# A minibinder interface on an archaeal M67 family peptidase

The target is an M67 family peptidase from a Candidatus Bathyarchaeota archaeon.

Target sequence: MMVKLKGRLFRLLLEEVRRRYPIEACGILFGYVNSDEVRIEVAVFLRNMLESEFMFQIDPEELLKVLIEYEGRGLSHIGFFHSHPRCSKPSTMDLRYMKLWPGSIWVIVSCRESRMEAYRVIDGYLEKATIVIEDDNIV

Starting binder sequence: MKKKFDIKKFEKIAEKLIESYGIDDENREKIFRASKRKLKELLKEKDVNEARFAIIYYVREEIKKA

Here is the predicted structure of the unmutated complex.
């Protein structure tokens, strides 16, 4: 599985994640999906209901509104993202949350490392996906 | 905690999703019934917020089958 996004979106994510530090930021990813490749076009930040450095929880009513709006624009839901202060590896609670939406892409953004990693749960197993950050000028 | 999920909130979620995807009336009831069964299963093992998060996924999956 390959996860592609433009450098501009990567920098936007990092900037906003840092602005919310040390509280875990979270949100929804939209774009285009192929069998072995997804392209993230839009990241929508949502309020972390827990306002926590260690955990996140997305408001289901906000999620529903955003899903309807962005899919109504012709984009596909790709998955979710959230931030960690230090590393980009999922916690045990993250895995529990990921299993609620099997097959969705989960991007974890590390504030300290200024990087992101992508994951998904397939058949009950955690799989790491490959992130490709593209030049803003590539179409 | 495994607190009772307000069934009217589930109905509202399902109705909004069904309407947004233009599902015909015949499939609407089928999707709603299947999704309600899944919600009952989720509430046995998940807290209310986890169940509310997961049910959106399962309603969407039922819509895709239609």
């Amino acid at each position: 599985m390959m996860v592609k996004l433009k450098g501009r979106l990567f920098r936007l994510l990092l900037e906003e994640v840092r602005r919310r530090y040390p509280i875990e930021a979270c949100g929804i990813l939209f774009g285009y999906v192929n069998s072995d490749e997804v392209r993230i076009e839009v990241a929508v930040f949502l309020r972390n209901m827990l306002e926590s450095e260690f955990m996140f929880q997305i408001d289901p009513e906000e999620l529903l509104k955003v899903l309807i709006e962005y899919e109504g624009r012709g984009l596909s839901h790709i998955g979710f993202f959230h931030s960690h202060p230090r590393c980009s590896k999922p916690s045990t609670m993250d895995l529990r949350y990921m299993k609620l939406w099997p097959g969705s892409i989960w991007v974890i953004v590390s504030c300290r490392e200024s990087r992101m990693e992508a994951y998904r749960v397939i058949d009950g197993y955690l799989e790491k996906a490959t992130i490709v950050i593209e030049d803003d000028n590539i179409v | 905690m495994k607190k009772k999920f307000d069934i009217k909130k589930f109905e509202k979620i399902a109705e909004k999703l069904i309407e947004s995807y233009g599902i015909d009336d015949e499939n609407r009831e089928k999707i709603f019934r299947a999704s309600k069964r899944k919600l009952k299963e989720l509430l046995k093992e998940k807290d209310v917020n986890e169940a509310r998060f997961a049910i959106i996924y399962y309603v969407r999956e039922e819509i895709k089958k239609a």

All structures and binding effects here are model predictions, and experiments might show something different.

## The target helix around Leu64

The first mutant combines I13E and L17Y in the binder's first helix, and its predicted affinity is higher than that of the starting design. Leu17 reached only the target's Leu64, whereas Tyr17 lies across Leu64, Leu67 and Ile68 and hydrogen-bonds to Glu71. Tyrosine suits such a nonpolar patch with an acidic edge. Glu13 gives up the packing of Ile13 against target Leu64, so the tyrosine is the likelier source of the gain. This mutant becomes the reference, on which further mutations are made.

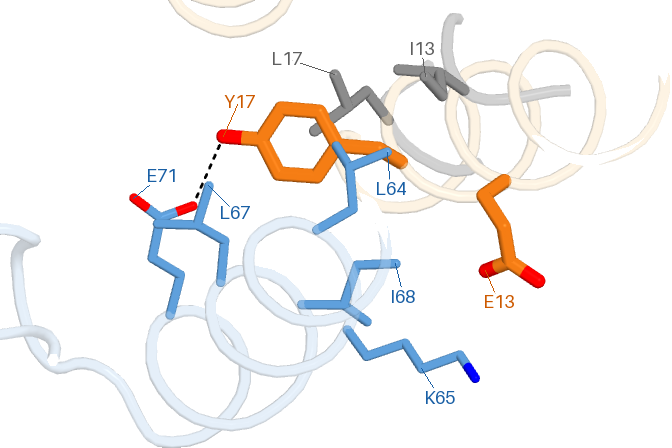
L17Y and I13E beside target Leu64, Lys65, Leu67, Ile68 and Glu71, with old side chains in gray, new ones in orange and target residues in blue. Only one of the repeated predictions is pictured each time, with dashes for its possible hydrogen bonds; the discussion ignores those that don't recur across predictions.

Adding E13L and R52S has a positive predicted effect. Where Glu13 only grazed the target, Leu13 rests against Leu64 and the side chains of Glu61 and Lys65, whose carbon stems offer nonpolar surface. On the binder's third helix, Ser52 keeps contact with target Pro60 but lacks the arginine's salt bridge to Asp59. Restored packing at position 13 plausibly outweighs that loss, and both mutations enter the reference.

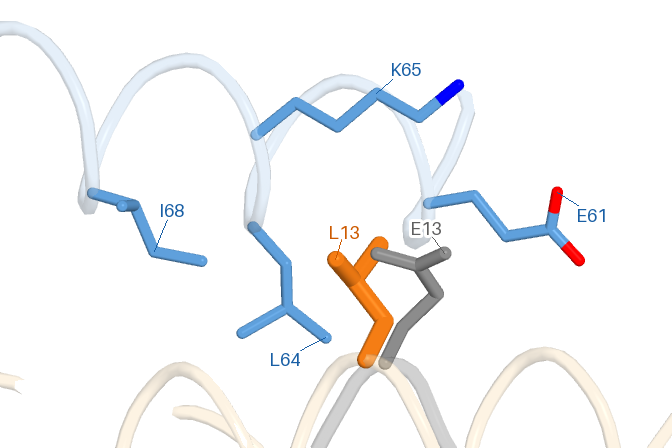
E13L with target Glu61, Leu64, Lys65 and Ile68.

## The surface from Gln57 to Trp101

The mutant carrying Y21S, N49H and R60K is expected to be a stronger binder. Like the asparagine before it, His49 hydrogen-bonds to target Gln57, Tyr97 and the Ile58 backbone, and its ring adds packing against Tyr97. Lys60 preserves the salt bridge to target Glu71 and also reaches His77, while Ser21 gives up a hydrogen bond to Glu71. No mutation can be credited separately, and all three are carried into the new reference.

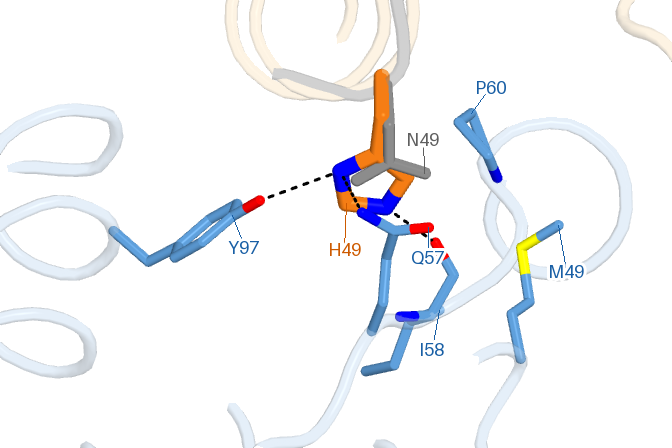
N49H among target Met49, Gln57, Ile58, Pro60 and Tyr97.

With K9F and F53M, predicted affinity is lower. The binder's Phe53 sits among target Leu63, Phe80, Tyr97, Leu100, Trp101 and Trp106, a largely aromatic pocket well matched to a flat ring. The slimmer Met53 retains the backbone hydrogen bond to Trp101 but packs only against Leu63 and Phe80. Phe9, meanwhile, cannot form the salt bridge that Lys9 makes with target Glu61. Either loss could matter, and the reference stays as it is.

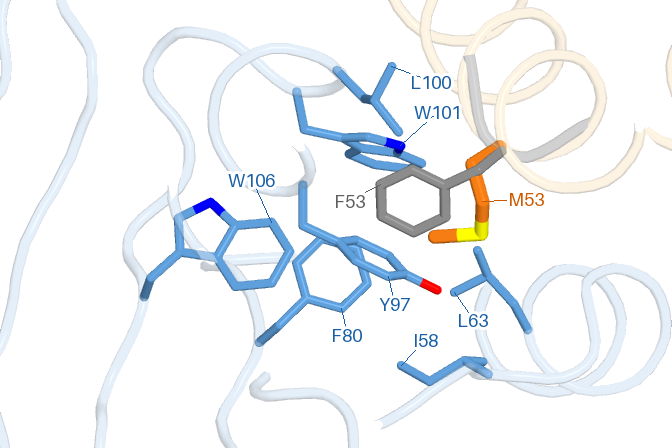
F53M with target Leu63, Phe80, Tyr97, Leu100, Trp101 and Trp106.

K3R, E15L and H49N together leave predicted affinity about the same. Arg3 loses the salt bridges from Lys3 to target Asp59 and Glu61, and position 15 has no lasting target contact with either side chain. Asn49 merely rests on target Gln57, without the histidine's hydrogen bonds. The contacts do not explain why these losses cost so little. The mutations are not kept.

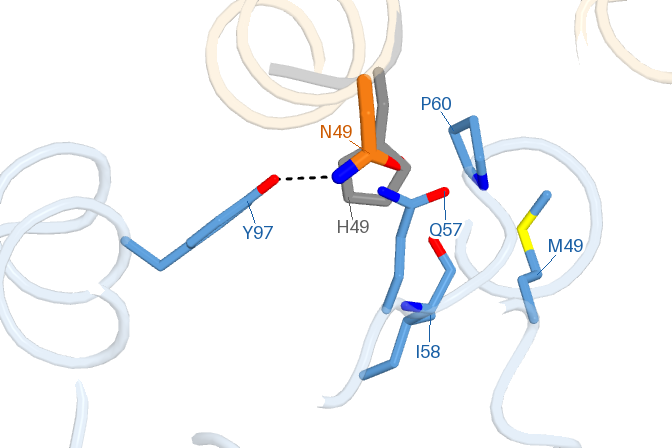
H49N near target Met49, Gln57, Ile58, Pro60 and Tyr97.

A mutant with K9Y, Y17L and F53M is expected to be a much weaker binder and is set aside. Tyr9 forfeits the salt bridge to target Glu61, and Met53 again fills only part of the pocket. Leu17 retains target Leu64 but leaves Leu67, Ile68 and Glu71. The drop exceeds that for K9F with F53M, which suggests an added cost from removing Tyr17, although position 9 also differs between the two mutants.

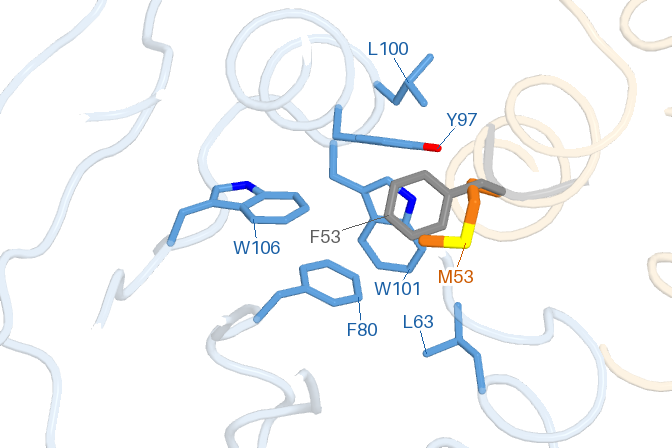
F53M in the pocket of target Leu63, Phe80, Tyr97, Leu100, Trp101 and Trp106.

For K3R, H49N and E50D, the predicted effect is neutral, and the reference stands. Arg3 pairs with target Asp59, and this time Asn49 holds hydrogen bonds to Gln57 and the Ile58 backbone. The shorter Asp50 no longer lies against target Tyr97 but keeps the salt bridge to Arg96. Since both mutants that restore Asn49 match the reference, the histidine ring appears dispensable.

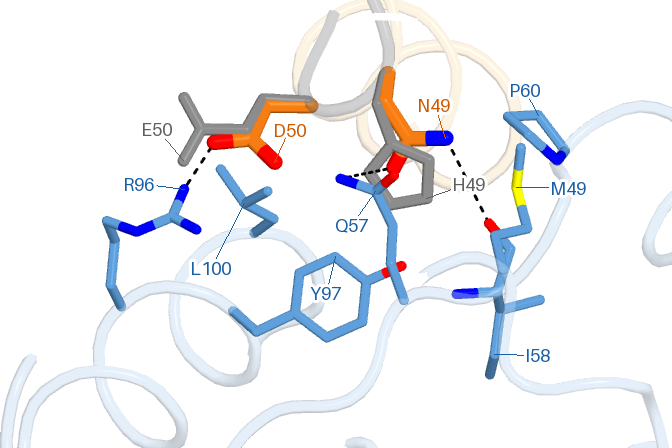
H49N and E50D with target Gln57, Ile58, Pro60, Arg96, Tyr97 and Leu100.

## Around Glu61 and Glu71

Pairing K9F with R37V gives a negative predicted effect, so neither is adopted. Binder position 37 is out of contact with the target before and after. Phe9 lies against target Pro60 and Glu61 without the lysine's salt bridge, and the binder's Phe10 loses its hold on Pro60 and Leu64. With Phe53 intact here, the result points to position 9, though an indirect effect of Val37 remains possible.

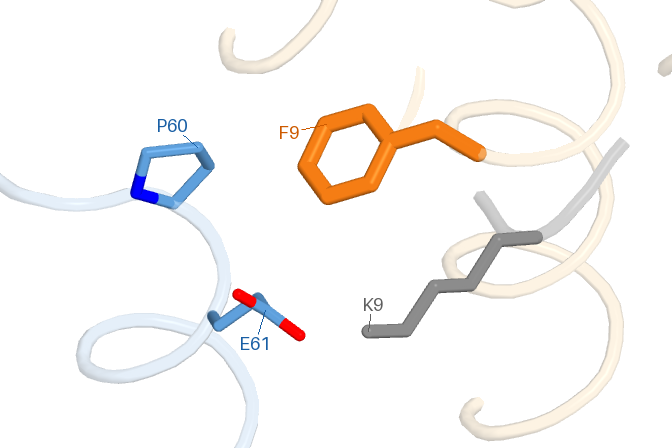
K9F beside target Pro60 and Glu61, with the old binder laid onto the new pose.

Predicted affinity is essentially unchanged by K2N, Y57F and K60R. Asn2 loses the contact of Lys2 with target Met49. Phe57 covers target Trp101 and Pro102 as the tyrosine does, so the hydroxyl seems unnecessary. Arg60 reproduces the lysine's salt bridge to target Glu71 and its packing on His77 and Trp101, suggesting that either long cation serves. The reference is retained.

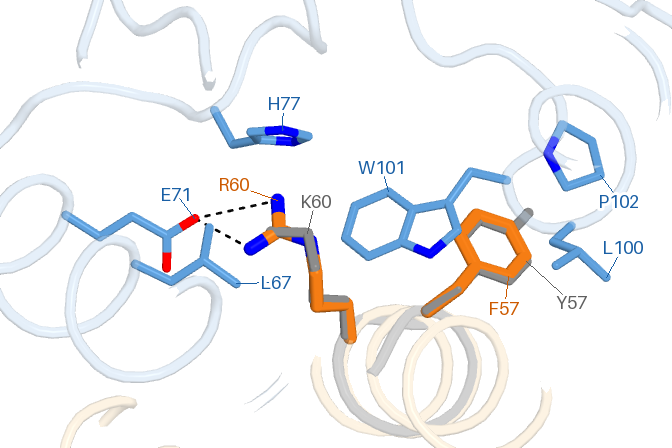
K60R and Y57F with target Leu67, Glu71, His77, Leu100, Trp101 and Pro102.

## Between Pro60 and Trp101

The K8A and I56L mutant is expected to be a weaker binder and is dropped. Neither residue at binder position 8 engages the target. Ile56 fits among target Pro60, Leu63, Leu64 and Trp101, while Leu56 misses Pro60 in this model. Leucine has the same volume as isoleucine but branches farther from the backbone, so the site may be sensitive to shape as well as hydrophobicity.

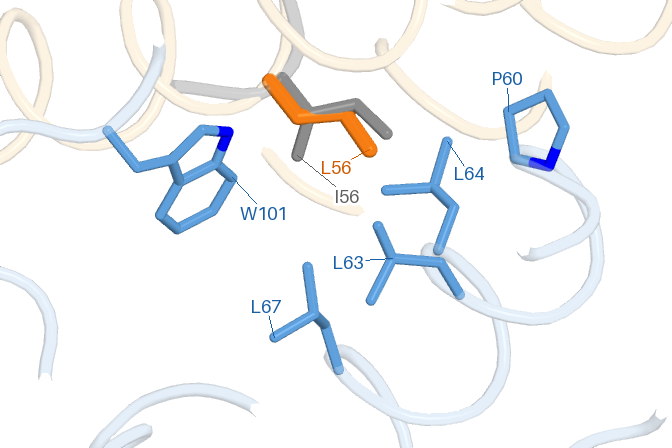
I56L among target Pro60, Leu63, Leu64, Leu67 and Trp101.

Combining F53M with I56L also yields lower predicted affinity. Met53 lacks the ring's packing against target Tyr97, Leu100, Trp101 and Trp106, and Leu56 again falls short of Pro60. These binder positions are a helical turn apart and share target Leu63 and Trp101, so both mutations probably loosen one continuous hydrophobic core. The reference keeps Phe53 and Ile56.

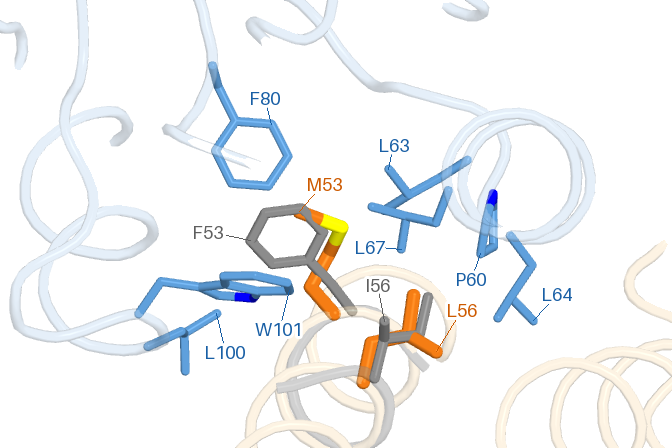
F53M and I56L with target Pro60, Leu63, Leu64, Phe80, Leu100 and Trp101.

## The stretch from Arg96 to Pro102

R33E with E50D makes no appreciable difference to predicted affinity and is not carried forward. Position 33, on the binder's second helix, stays clear of the target despite the charge reversal. Asp50 has less packing than Glu50 but still pairs with target Arg96 and touches Leu100. As in the earlier Asp50 mutant, the length of this acidic side chain seems to matter little.

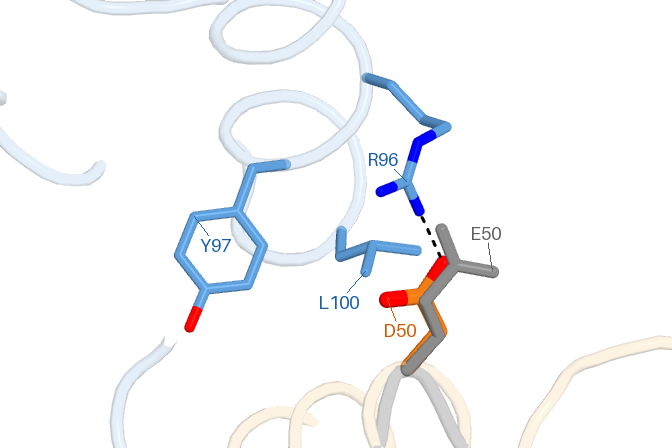
E50D beside target Arg96, Tyr97 and Leu100.

The predicted effect of K3F, K9R and Y57H is likewise neutral, leaving the reference in place. Phe3 only brushes target Met49 and forms no salt bridges, another sign that those of Lys3 contribute little. His57 takes over the tyrosine's contacts with target Trp101 and Pro102. Arg9 maintains the salt bridge to target Glu61, which supports the idea that the aromatic substitutions at position 9 suffer from losing the charge.

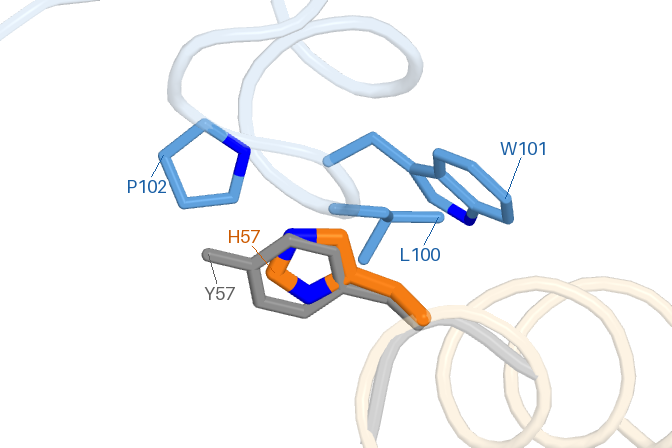
Y57H with target Leu100, Trp101 and Pro102.

## The helix face from Pro60 to Glu71

Predicted affinity falls below the reference with F10M and Y17L, and both are discarded. Phe10 covers target Pro60 and Leu64, whereas the flexible Met10 finds no stable contact. Leu17 again touches only target Leu64, giving up the tyrosine's wider coverage and its hydrogen bond to Glu71. This face of the target seems to favor broad rings, though the two mutations' shares cannot be separated.

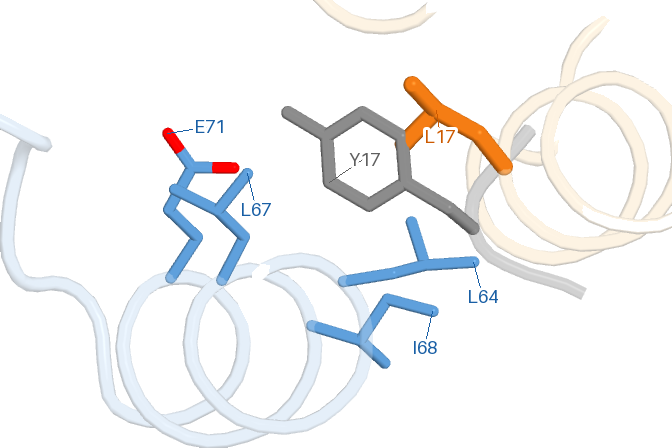
Y17L against target Leu64, Leu67, Ile68 and Glu71.

K9T together with I56L has a strongly negative predicted effect and is rejected. Short, uncharged Thr9 hardly reaches target Glu61, losing both the lysine's packing and its salt bridge. Leu56 here touches the same target residues as Ile56, including Pro60, so that contact alone cannot explain the results with leucine. The larger drop than with K8A and I56L again implicates position 9.

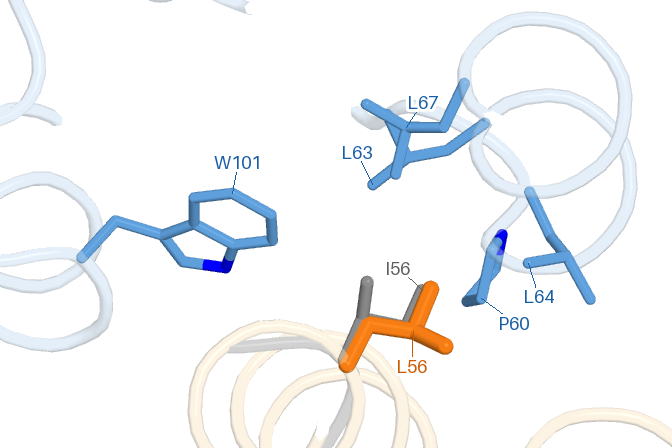
I56L with target Pro60, Leu63, Leu64, Leu67 and Trp101.

## Leu63 and the neighboring aromatic residues

With I56N and Y57W, the design is expected to be a far weaker binder, and the reference is kept. Asn56 gains a hydrogen bond to the backbone of target Pro60, and Trp57 gains one to that of Pro102 while still covering Trp101 and Pro102. However, Asn56 puts a polar amide among target Leu63, Leu64 and Trp101, where shedding its water is probably costly. The bulk of Trp57 may contribute too.

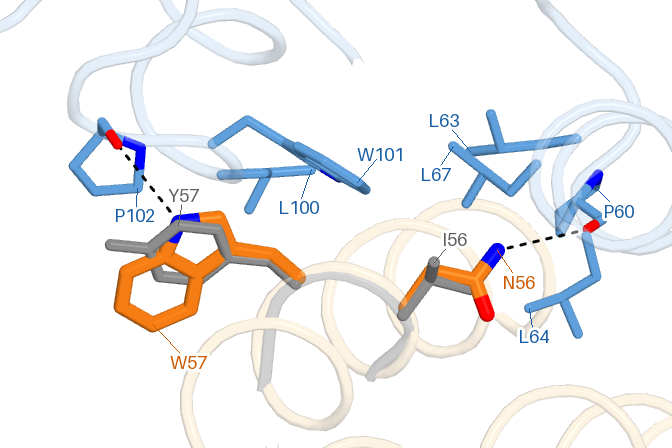
I56N and Y57W with target Pro60, Leu63, Leu64, Leu100, Trp101 and Pro102.

For L13S, F53L and I56S, predicted affinity is much lower, and none is retained. Ser13 loses the leucine's contact with target Lys65. Leu53 stays in the pocket but no longer reaches target Leu63 or Trp106, and Ser56 touches only Leu63. Shrinking all three side chains probably leaves too little nonpolar surface buried.

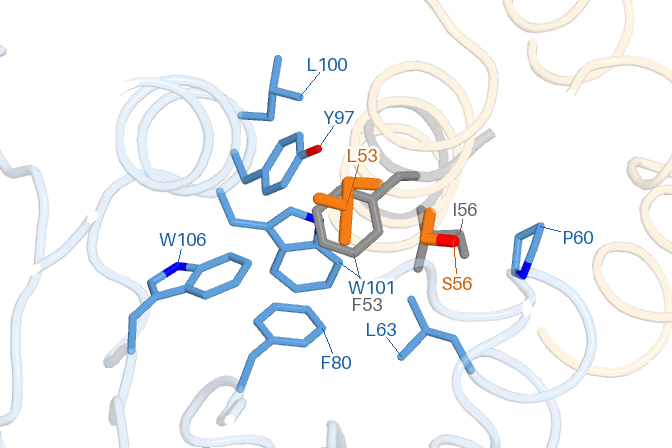
F53L and I56S with target Pro60, Leu63, Phe80, Tyr97, Leu100, Trp101 and Trp106.

## What the target asks of a binder

The best design is the reference established by the third mutant. It differs from the start by I13L, L17Y, Y21S, N49H, R52S and R60K, has a confidently modelled interface, and is expected to be a much stronger binder.

Final binder sequence: MKKKFDIKKFEKLAEKYIESSGIDDENREKIFRASKRKLKELLKEKDVHEASFAIIYYVKEEIKKA

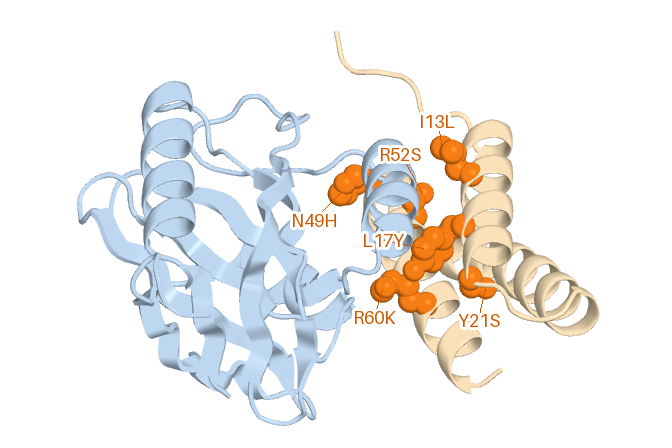
The final complex, with the target in pale blue, the binder in pale orange and side chains that differ from the start as orange spheres.

The predictions favor a hydrophobic core supplied by the binder's first and third helices, though each position is judged from combined mutations. Phe53 fills the target pocket lined by Phe80, Tyr97, Trp101 and Trp106, with Ile56 beside it against Leu63 and Trp101. Binder Phe10, Leu13 and Tyr17 surround target Leu64, and the tyrosine extends to Leu67, Ile68 and Glu71.

Around this core, the predictions favor lysine or arginine at binder position 9, facing target Glu61. Other positions allow a choice: lysine or arginine at 60 for target Glu71, either acid at 50 for Arg96, histidine or asparagine at 49 near Gln57, and tyrosine, phenylalanine or histidine at 57 over Trp101 and Pro102. Binder positions 2 and 3 appear permissive.

The changes to avoid, as predicted, are removing the positive charge at position 9, replacing the rings at 10, 17 or 53 with aliphatic side chains, and exchanging Ile56 for a polar residue or even for leucine.